Minibinder edits against angiotensin-converting enzyme 2 (Solanoideae), step by step

The target is angiotensin-converting enzyme 2 from Solanoideae; the chain used here may be only one domain of it.

Target sequence: MSSGDGPKVSCEEIQMVQNRIEYCLRQYMSRKEVVNTLFIQDNIEPTFTELVWQKLEEENQEFFQAYYLKLMVKEQIIEFNRLLSEQVKMTQQVPSAIASLPMSNGCNIMPNFFKKT

Starting binder, 72 residues: SLSIQEDMAILAEVQKEILALPPTKESVNARKQIIAIYKKYKADLKAGKDPTEVVAKIITELREVLKAYRNQ

Predicted starting complex, target first:
């Protein structure tokens, strides 16, 4: 194999992974997304990325507190909007002016656009 | 008061402002409040409450949090 350096974690390797993590954080990526991206794109073992991530968390607790809250807010917004959209669609499916479209008119269809041709 | 479509547009503008807040120490308290507000109104939607009323109420509460954030 090589000249016998076992799997020592060097400061240079930690710093390289740390720099890559910092870049991913500017893209607002979750921990899971970062670990996967570094594995697929950079061949960095997930357990090593997780170790460096833990080190960054311990050293930068205020930043990561705010960062995790920002990601949580995004998730709340997405889920709320999904629920709201579903409920508004059900309300708007009450038959009313849609049936008068016509285009046409006549009848209805949604329709006339169904085709254009 | 306003139609639900108008209120949904207002909510989208408020949500854009929320998503633009940077991940800083100063935004932590506002974000905690925003999360609690969303959890409450998601529960209301799941319980079948009127979405027109829910949207109007969540806009009001979110705007209050953002106002307090800007004034701190």
């Amino acid at each position: 194999m090589s000249s016998g350096d076992g799997p020592k974690v060097s400061c240079e390797e930690i710093q390289m992974v740390q720099n890559r993590i910092e870049y991913c954080l500017r893209q607002y990526m979750s921990r899971k997304e970062v670990v996967n991206t570094l594995f697929i794109q950079d061949n960095i073992e997930p357990t090593f990325t997780e170790l460096v991530w833990q080190k960054l968390e311990e050293e930068n607790q205020e930043f990561f507190q705010a960062y995790y809250l920002k990601l949580m807010v995004k998730e709340q917004i997405i889920e709320f909007n999904r629920l709201l959209s579903e409920q508004v669609k059900m309300t708007q499916q009450v038959p009313s002016a849609i049936a008068s479209l016509p285009m046409s008119n006549g009848c209805n269809i949604m329709p006339n656009f169904f085709k254009k041709t | 008061s306003l139609s639900i479509q108008e209120d949904m547009a207002i909510l989208a503008e408020v949500q854009k402002e929320i998503l633009a807040l940077p991940p800083t120490k100063e935004s932590v308290n506002a974000r905690k409040q925003i999360i609690a507000i969303y959890k409450k109104y998601k529960a209301d939607l799941k319980a079948g409450k009127d979405p027109t009323e829910v949207v109007a109420k969540i806009i009001t509460e979110l705007r209050e949090v953002l106002k307090a954030y800007r004034n701190q």

Every structure and every outcome below was computed, and no binding measurement stands behind any of them.

Step 1 combined three edits, I4K, I34T and K42Y, and the result came out level with the starting design in the prediction, so none was kept. I4 and I34 sit on the binder's first and second helices, where they had touched the target's V88 and V73. K4 lost its contact, while the smaller T34 kept V73. On helix 2, K42 had hydrogen-bonded to the target's Q76 and lain against E79, F80 and L83. Y42 held those last three but not the hydrogen bond. The aromatic ring probably suits F80 and L83, which may have offset what was lost, though three edits at once can't be separated.

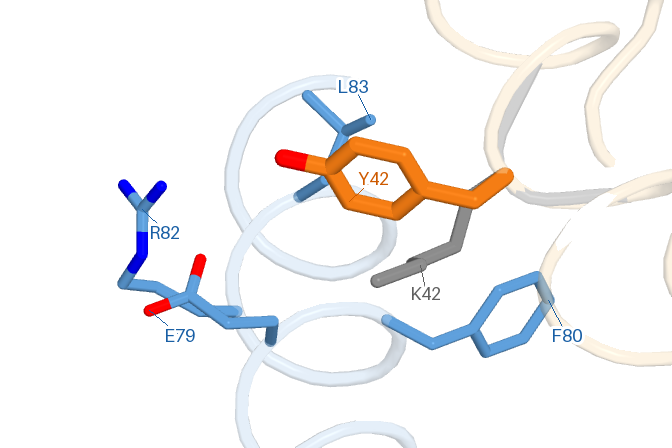
Close-up of K42Y, with the old side chain in gray, the new one in orange and the target's E79, F80, R82 and L83 in blue; the old binder is laid onto the new pose. The close-ups each come from a single predicted structure, whose polar contacts are dashed; a bond that most other predictions lack is treated as absent in the text.

Step 2 brought P23N, K42R and I58L together, and this version came out ahead in the prediction. All three edits were carried forward. In the loop between helices 1 and 2, P23 had touched the target's Y28, F63, A66 and K70; N23 touched F63 and Y67 instead. R42 reproduced every contact of K42, including the hydrogen bond to Q76, and L58 on helix 3 stayed against F80. Nearby, the binder's R31 gained a hydrogen bond to the backbone of A66. The gain belongs to the trio, and the contacts don't show which edit earned it.

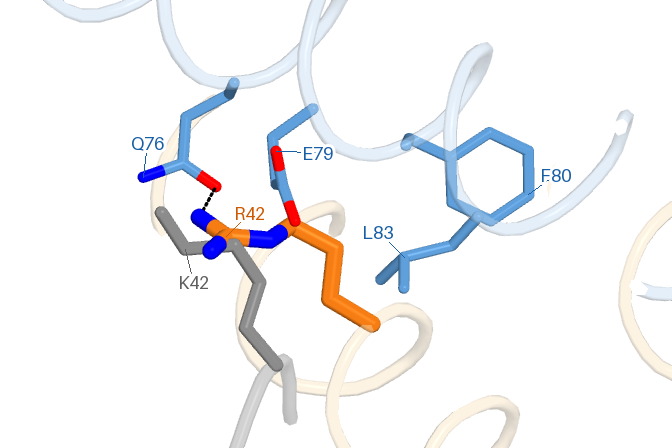
Close-up of K42R, with the target's Q76, E79, F80 and L83.

Step 3 was a single edit, K32Q, on helix 2. It came out level with the working design in the prediction and was not kept. K32 had rested against the target's L69, whereas Q32 had no lasting contact. The binder also settled in a different pose, so the contacts can't say much about glutamine at this position.

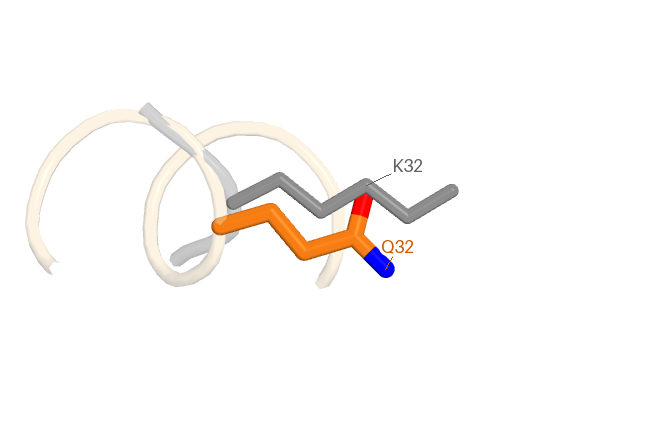
Close-up of K32Q, with the old binder laid onto the new pose; no target residue is close enough to be drawn.

Step 4 returned to the same position with K32F, and again the prediction showed no real difference, leaving K32 in place. F32 met L69 just as the lysine had. An aromatic side chain is a reasonable neighbor for a leucine, but swapping one L69 contact for another seems to have added little.

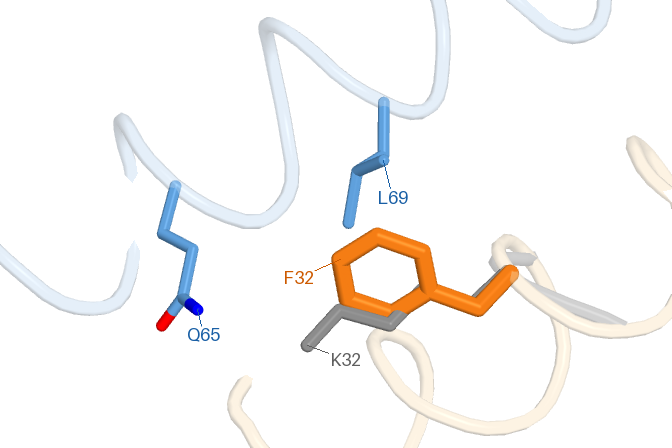
Close-up of K32F, with the target's Q65 and L69.

Step 5 made one edit, R31L, in the middle of helix 2. It came out ahead in the prediction, and L31 joined the working design. R31 had touched the target's L69, K70 and V73 and hydrogen-bonded to the backbone of A66, but its positive charge also lay near that of K70. L31 gave up the hydrogen bond and rested on A66, L69 and V73. The likely reason for the gain is that an uncharged, greasy side chain suits these neighbors and avoids the repulsion from K70. The binder's N23 also picked up a hydrogen bond to K70.

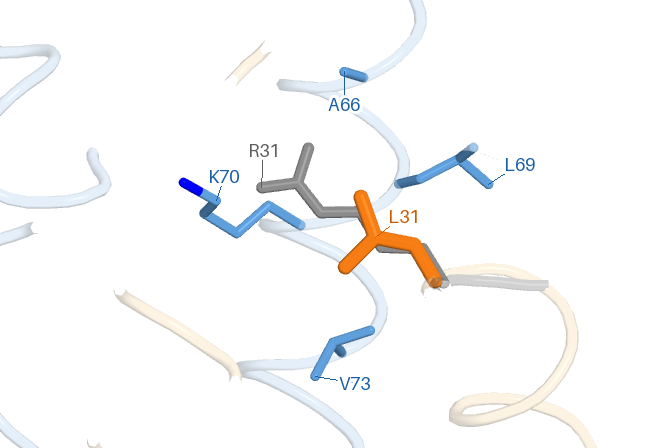
Close-up of R31L, with the target's A66, L69, K70 and V73; the old binder is laid onto the new pose.

Step 6 put in Q15I, L19D and P51L. Taken together they came out level with the working design in the prediction and were left out. On helix 1, I15 kept its contact with the target's I77 but lost the hydrogen bond Q15 had made to N81. D19 gave up contacts with Y28, K74 and I77 that L19 had made, and formed a salt bridge with K74, a natural pairing of opposite charges. At the start of helix 3, L51 reached L84 and V88 as well as P51's partner, Q87. Gains and losses may have roughly cancelled.

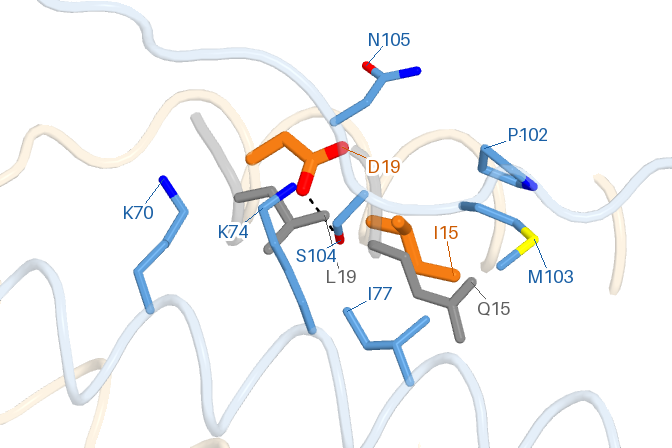
Close-up of L19D and Q15I, with the target's K70, K74, I77, P102, M103, S104 and N105.

Step 7 held L19K, L21I and L45Y, and it too finished even with the working design in the prediction; nothing was carried over. K19 kept only the backbone hydrogen bond to the target's K70, losing L19's side-chain contacts. I21, in the loop, kept its own backbone hydrogen bond to K70. On helix 2, L45 had touched F80, L83 and L84; Y45 touched only L83 but hydrogen-bonded to Q87 and to the backbone of L83. Tyrosine's polar group may have made up for the lost greasy contact, though the mixture hides each edit's share.

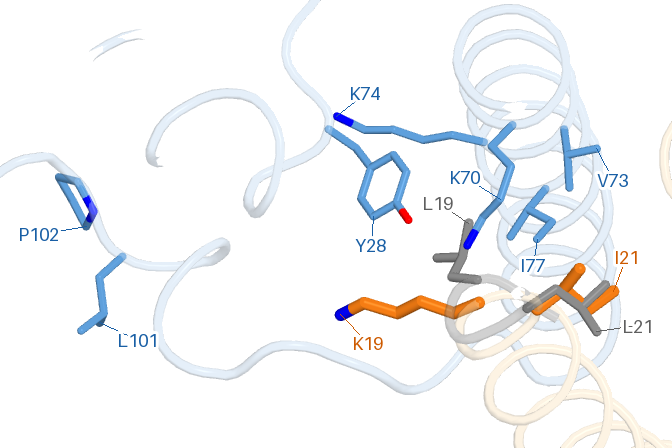
Close-up of L19K and L21I, with the target's Y28, K70, V73, K74, I77, L101 and P102.

Step 8 joined S1T, I18K and P22S, and the result came out behind in the prediction, so the working design stood. S1 had no lasting contact before or after the edit. I18, on helix 1, had only grazed the target's V73, and P22, in the loop, had only grazed K70; both touches vanished. The pose shifted, and the binder lost Q15's hydrogen bond to N81 and L19's contacts with Y28. A charged lysine is a poor match for V73, which may have contributed, but P22S can't be ruled out.

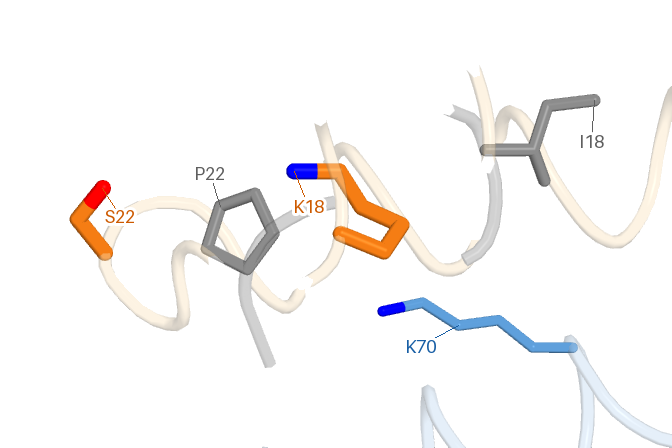
Close-up of I18K and P22S, with the target's K70; the old binder is laid onto the new pose.

Step 9 was K32L, which came out neither ahead nor behind in the prediction and was not adopted. L32 met the target's L69, as K32 had. With the contact unchanged, a level result is unsurprising.

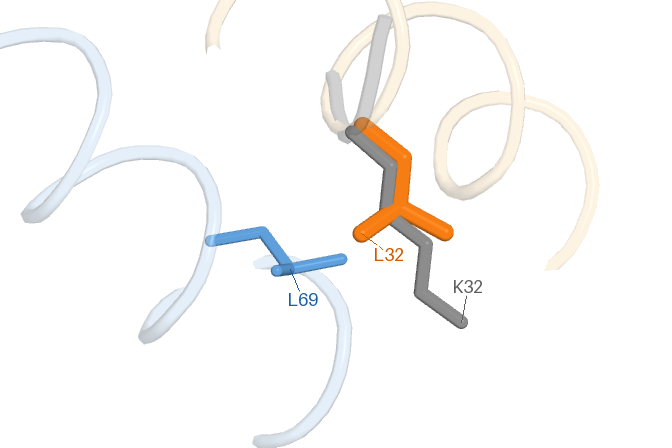
Close-up of K32L, with the target's L69.

Step 10 edited helix 2 with Y38F, and the prediction again put it level, so Y38 stayed. Both side chains lay against the target's Q76, I77 and F80. The two differ only by a hydroxyl, which made no hydrogen bond to the target in the model, so the aromatic ring probably does the work here.

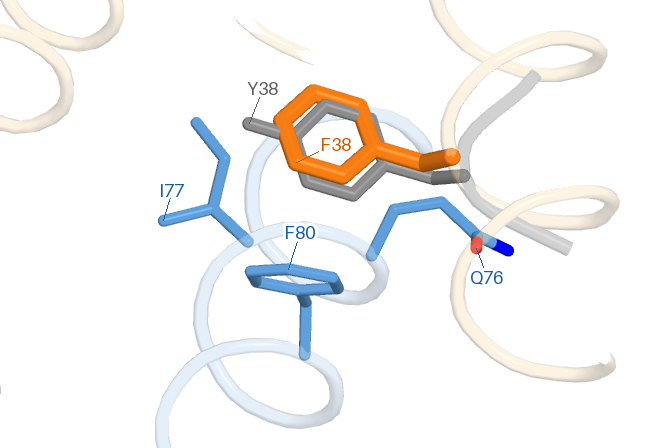
Close-up of Y38F, with the target's Q76, I77 and F80.

Step 11 replaced a leucine near the end of helix 1, L19M, and matched the working design in the prediction without displacing it. M19 kept the backbone hydrogen bonds to the target's Y28 and K70 and the contacts with Y28, K74 and I77, adding one with K70. N23's hydrogen bond to K70 disappeared. Both side chains are greasy and similar in size, which fits the small effect.

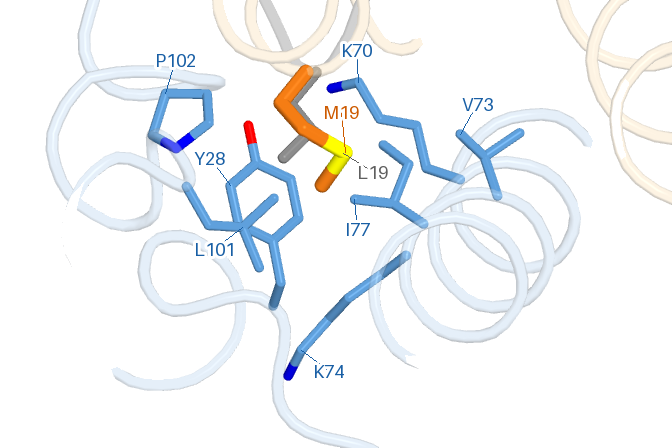
Close-up of L19M, with the target's Y28, K70, V73, K74, I77, L101 and P102.

Step 12 changed the loop with N23I, which came out behind in the prediction and was dropped. N23 had touched the target's F63 and Y67 and hydrogen-bonded to K70. I23 touched Y28, F63, A66 and Y67, more neighbors than before, but could not make that hydrogen bond. Losing it may have hurt, yet step 11 lost the same bond without falling behind, so the contacts explain this only in part.

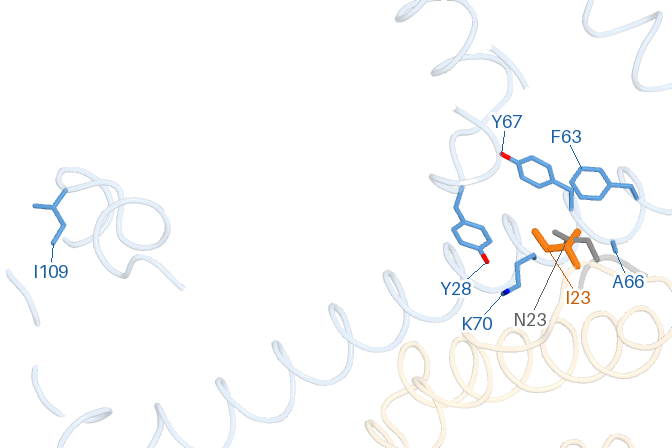
Close-up of N23I, with the target's Y28, F63, A66, Y67, K70 and I109.

Step 13, K16R on helix 1, came out even in the prediction, and K16 remained. The lysine had only grazed the target's P102, and R16 had no lasting contact. Both carry a positive charge, and neither has much to hold on to.

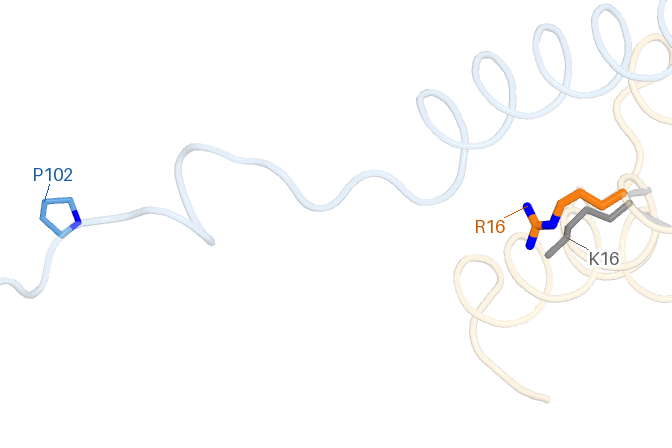
Close-up of K16R, with the target's P102.

Step 14 grouped A20R, L31F and P51R. The set came out level in the prediction and was set aside. F31 kept L31's contacts with the target's A66, L69 and V73 and added K70. R20 touched P102, and R51 touched L84, Q87 and V88 while hydrogen-bonding to the backbone of Q87. The contacts don't explain why these additions brought no gain.

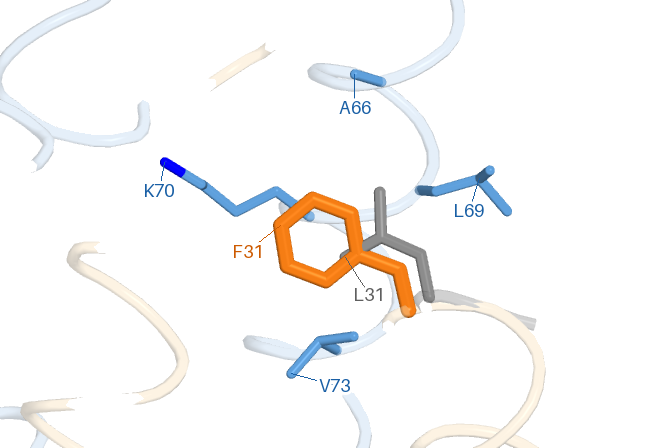
Close-up of L31F, with the target's A66, L69, K70 and V73.

Step 15 contained S1A, A20M and L31Y, and once more the prediction separated it from the working design by nothing meaningful; no edit was kept. Y31 touched the same four target residues as F31 had, M20 touched P102, and A1 touched nothing steadily. An aromatic at 31 appears to fit about as well as leucine, with the caution that other edits came along.

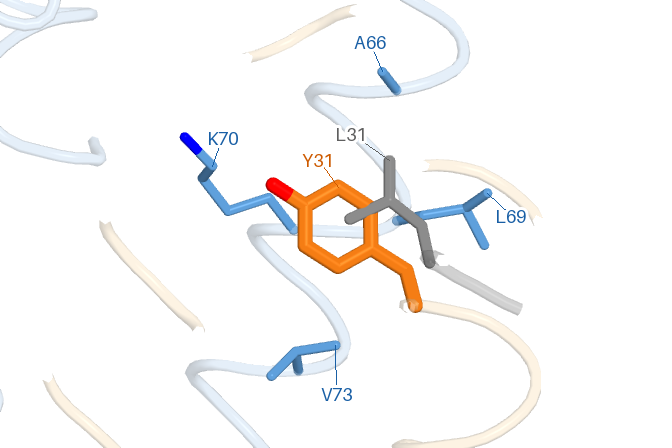
Close-up of L31Y, with the target's A66, L69, K70 and V73.

Step 16 assembled A20D, T52D and L58A, and came out level in the prediction, so the working design was unchanged. D20 only grazed the target's Y28, K70 and G106, as A20 had, and position 52 had no lasting contact either way. A58 was too small to keep L58's contact with F80. That loss evidently cost little in this combination.

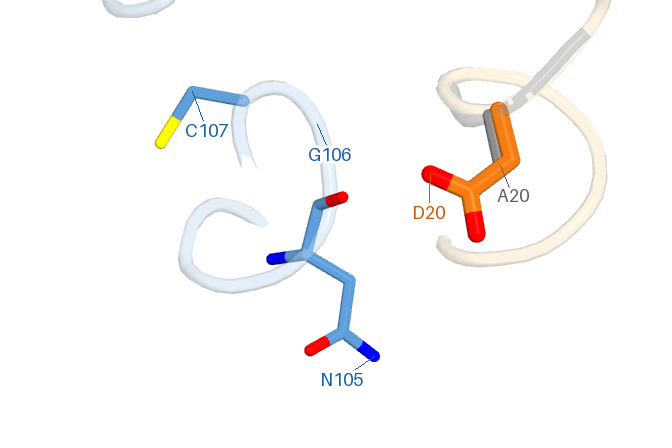
Close-up of A20D, with the target's N105, G106 and C107.

The best design overall is the one reached at step 5, carrying P23N, K42R, I58L and R31L. It came out far ahead of the start in the prediction, with a confidently modelled interface.

Final binder: SLSIQEDMAILAEVQKEILALPNTKESVNALKQIIAIYKKYRADLKAGKDPTEVVAKLITELREVLKAYRNQ

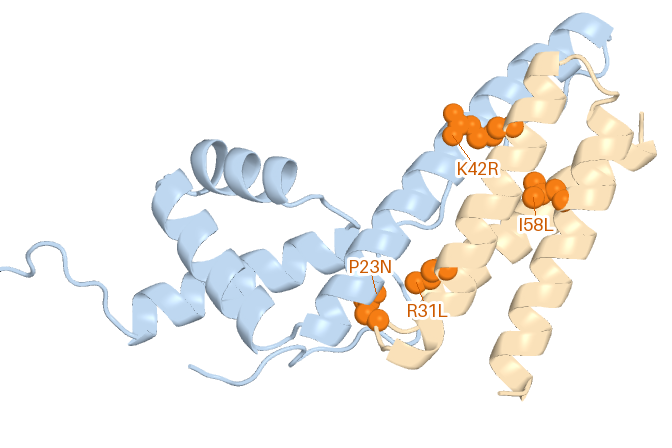
The whole final complex, with the target in pale blue, the binder in pale orange and the side chains that differ from the start as orange spheres.

What the predictions favor is a binder whose helix 2 lays greasy and aromatic side chains along the target's A66, L69, V73, I77 and F80. Position 31 is the clearest case: leucine beat arginine on its own, and phenylalanine and tyrosine held level in mixed sets, so an uncharged side chain is the safer choice beside K70. Position 38 wants an aromatic ring, with or without the hydroxyl. V28, I35, M8, L11, V54 and V55 make similar greasy contacts, but they were never edited, so their importance is only inferred. At 42, arginine keeps the hydrogen bond to Q76 and arrived with a winning trio, though its own share is unknown. At 23, asparagine is favored over isoleucine; its advantage over proline was seen only alongside other edits. Positions 16 and 32 tolerated every single edit made there, and 19 accepted methionine alone and charged residues in company, so they are poor places to look for large gains. The things to avoid are a positive charge at 31, isoleucine at 23 and, more tentatively, the combination of lysine at 18 with serine at 22.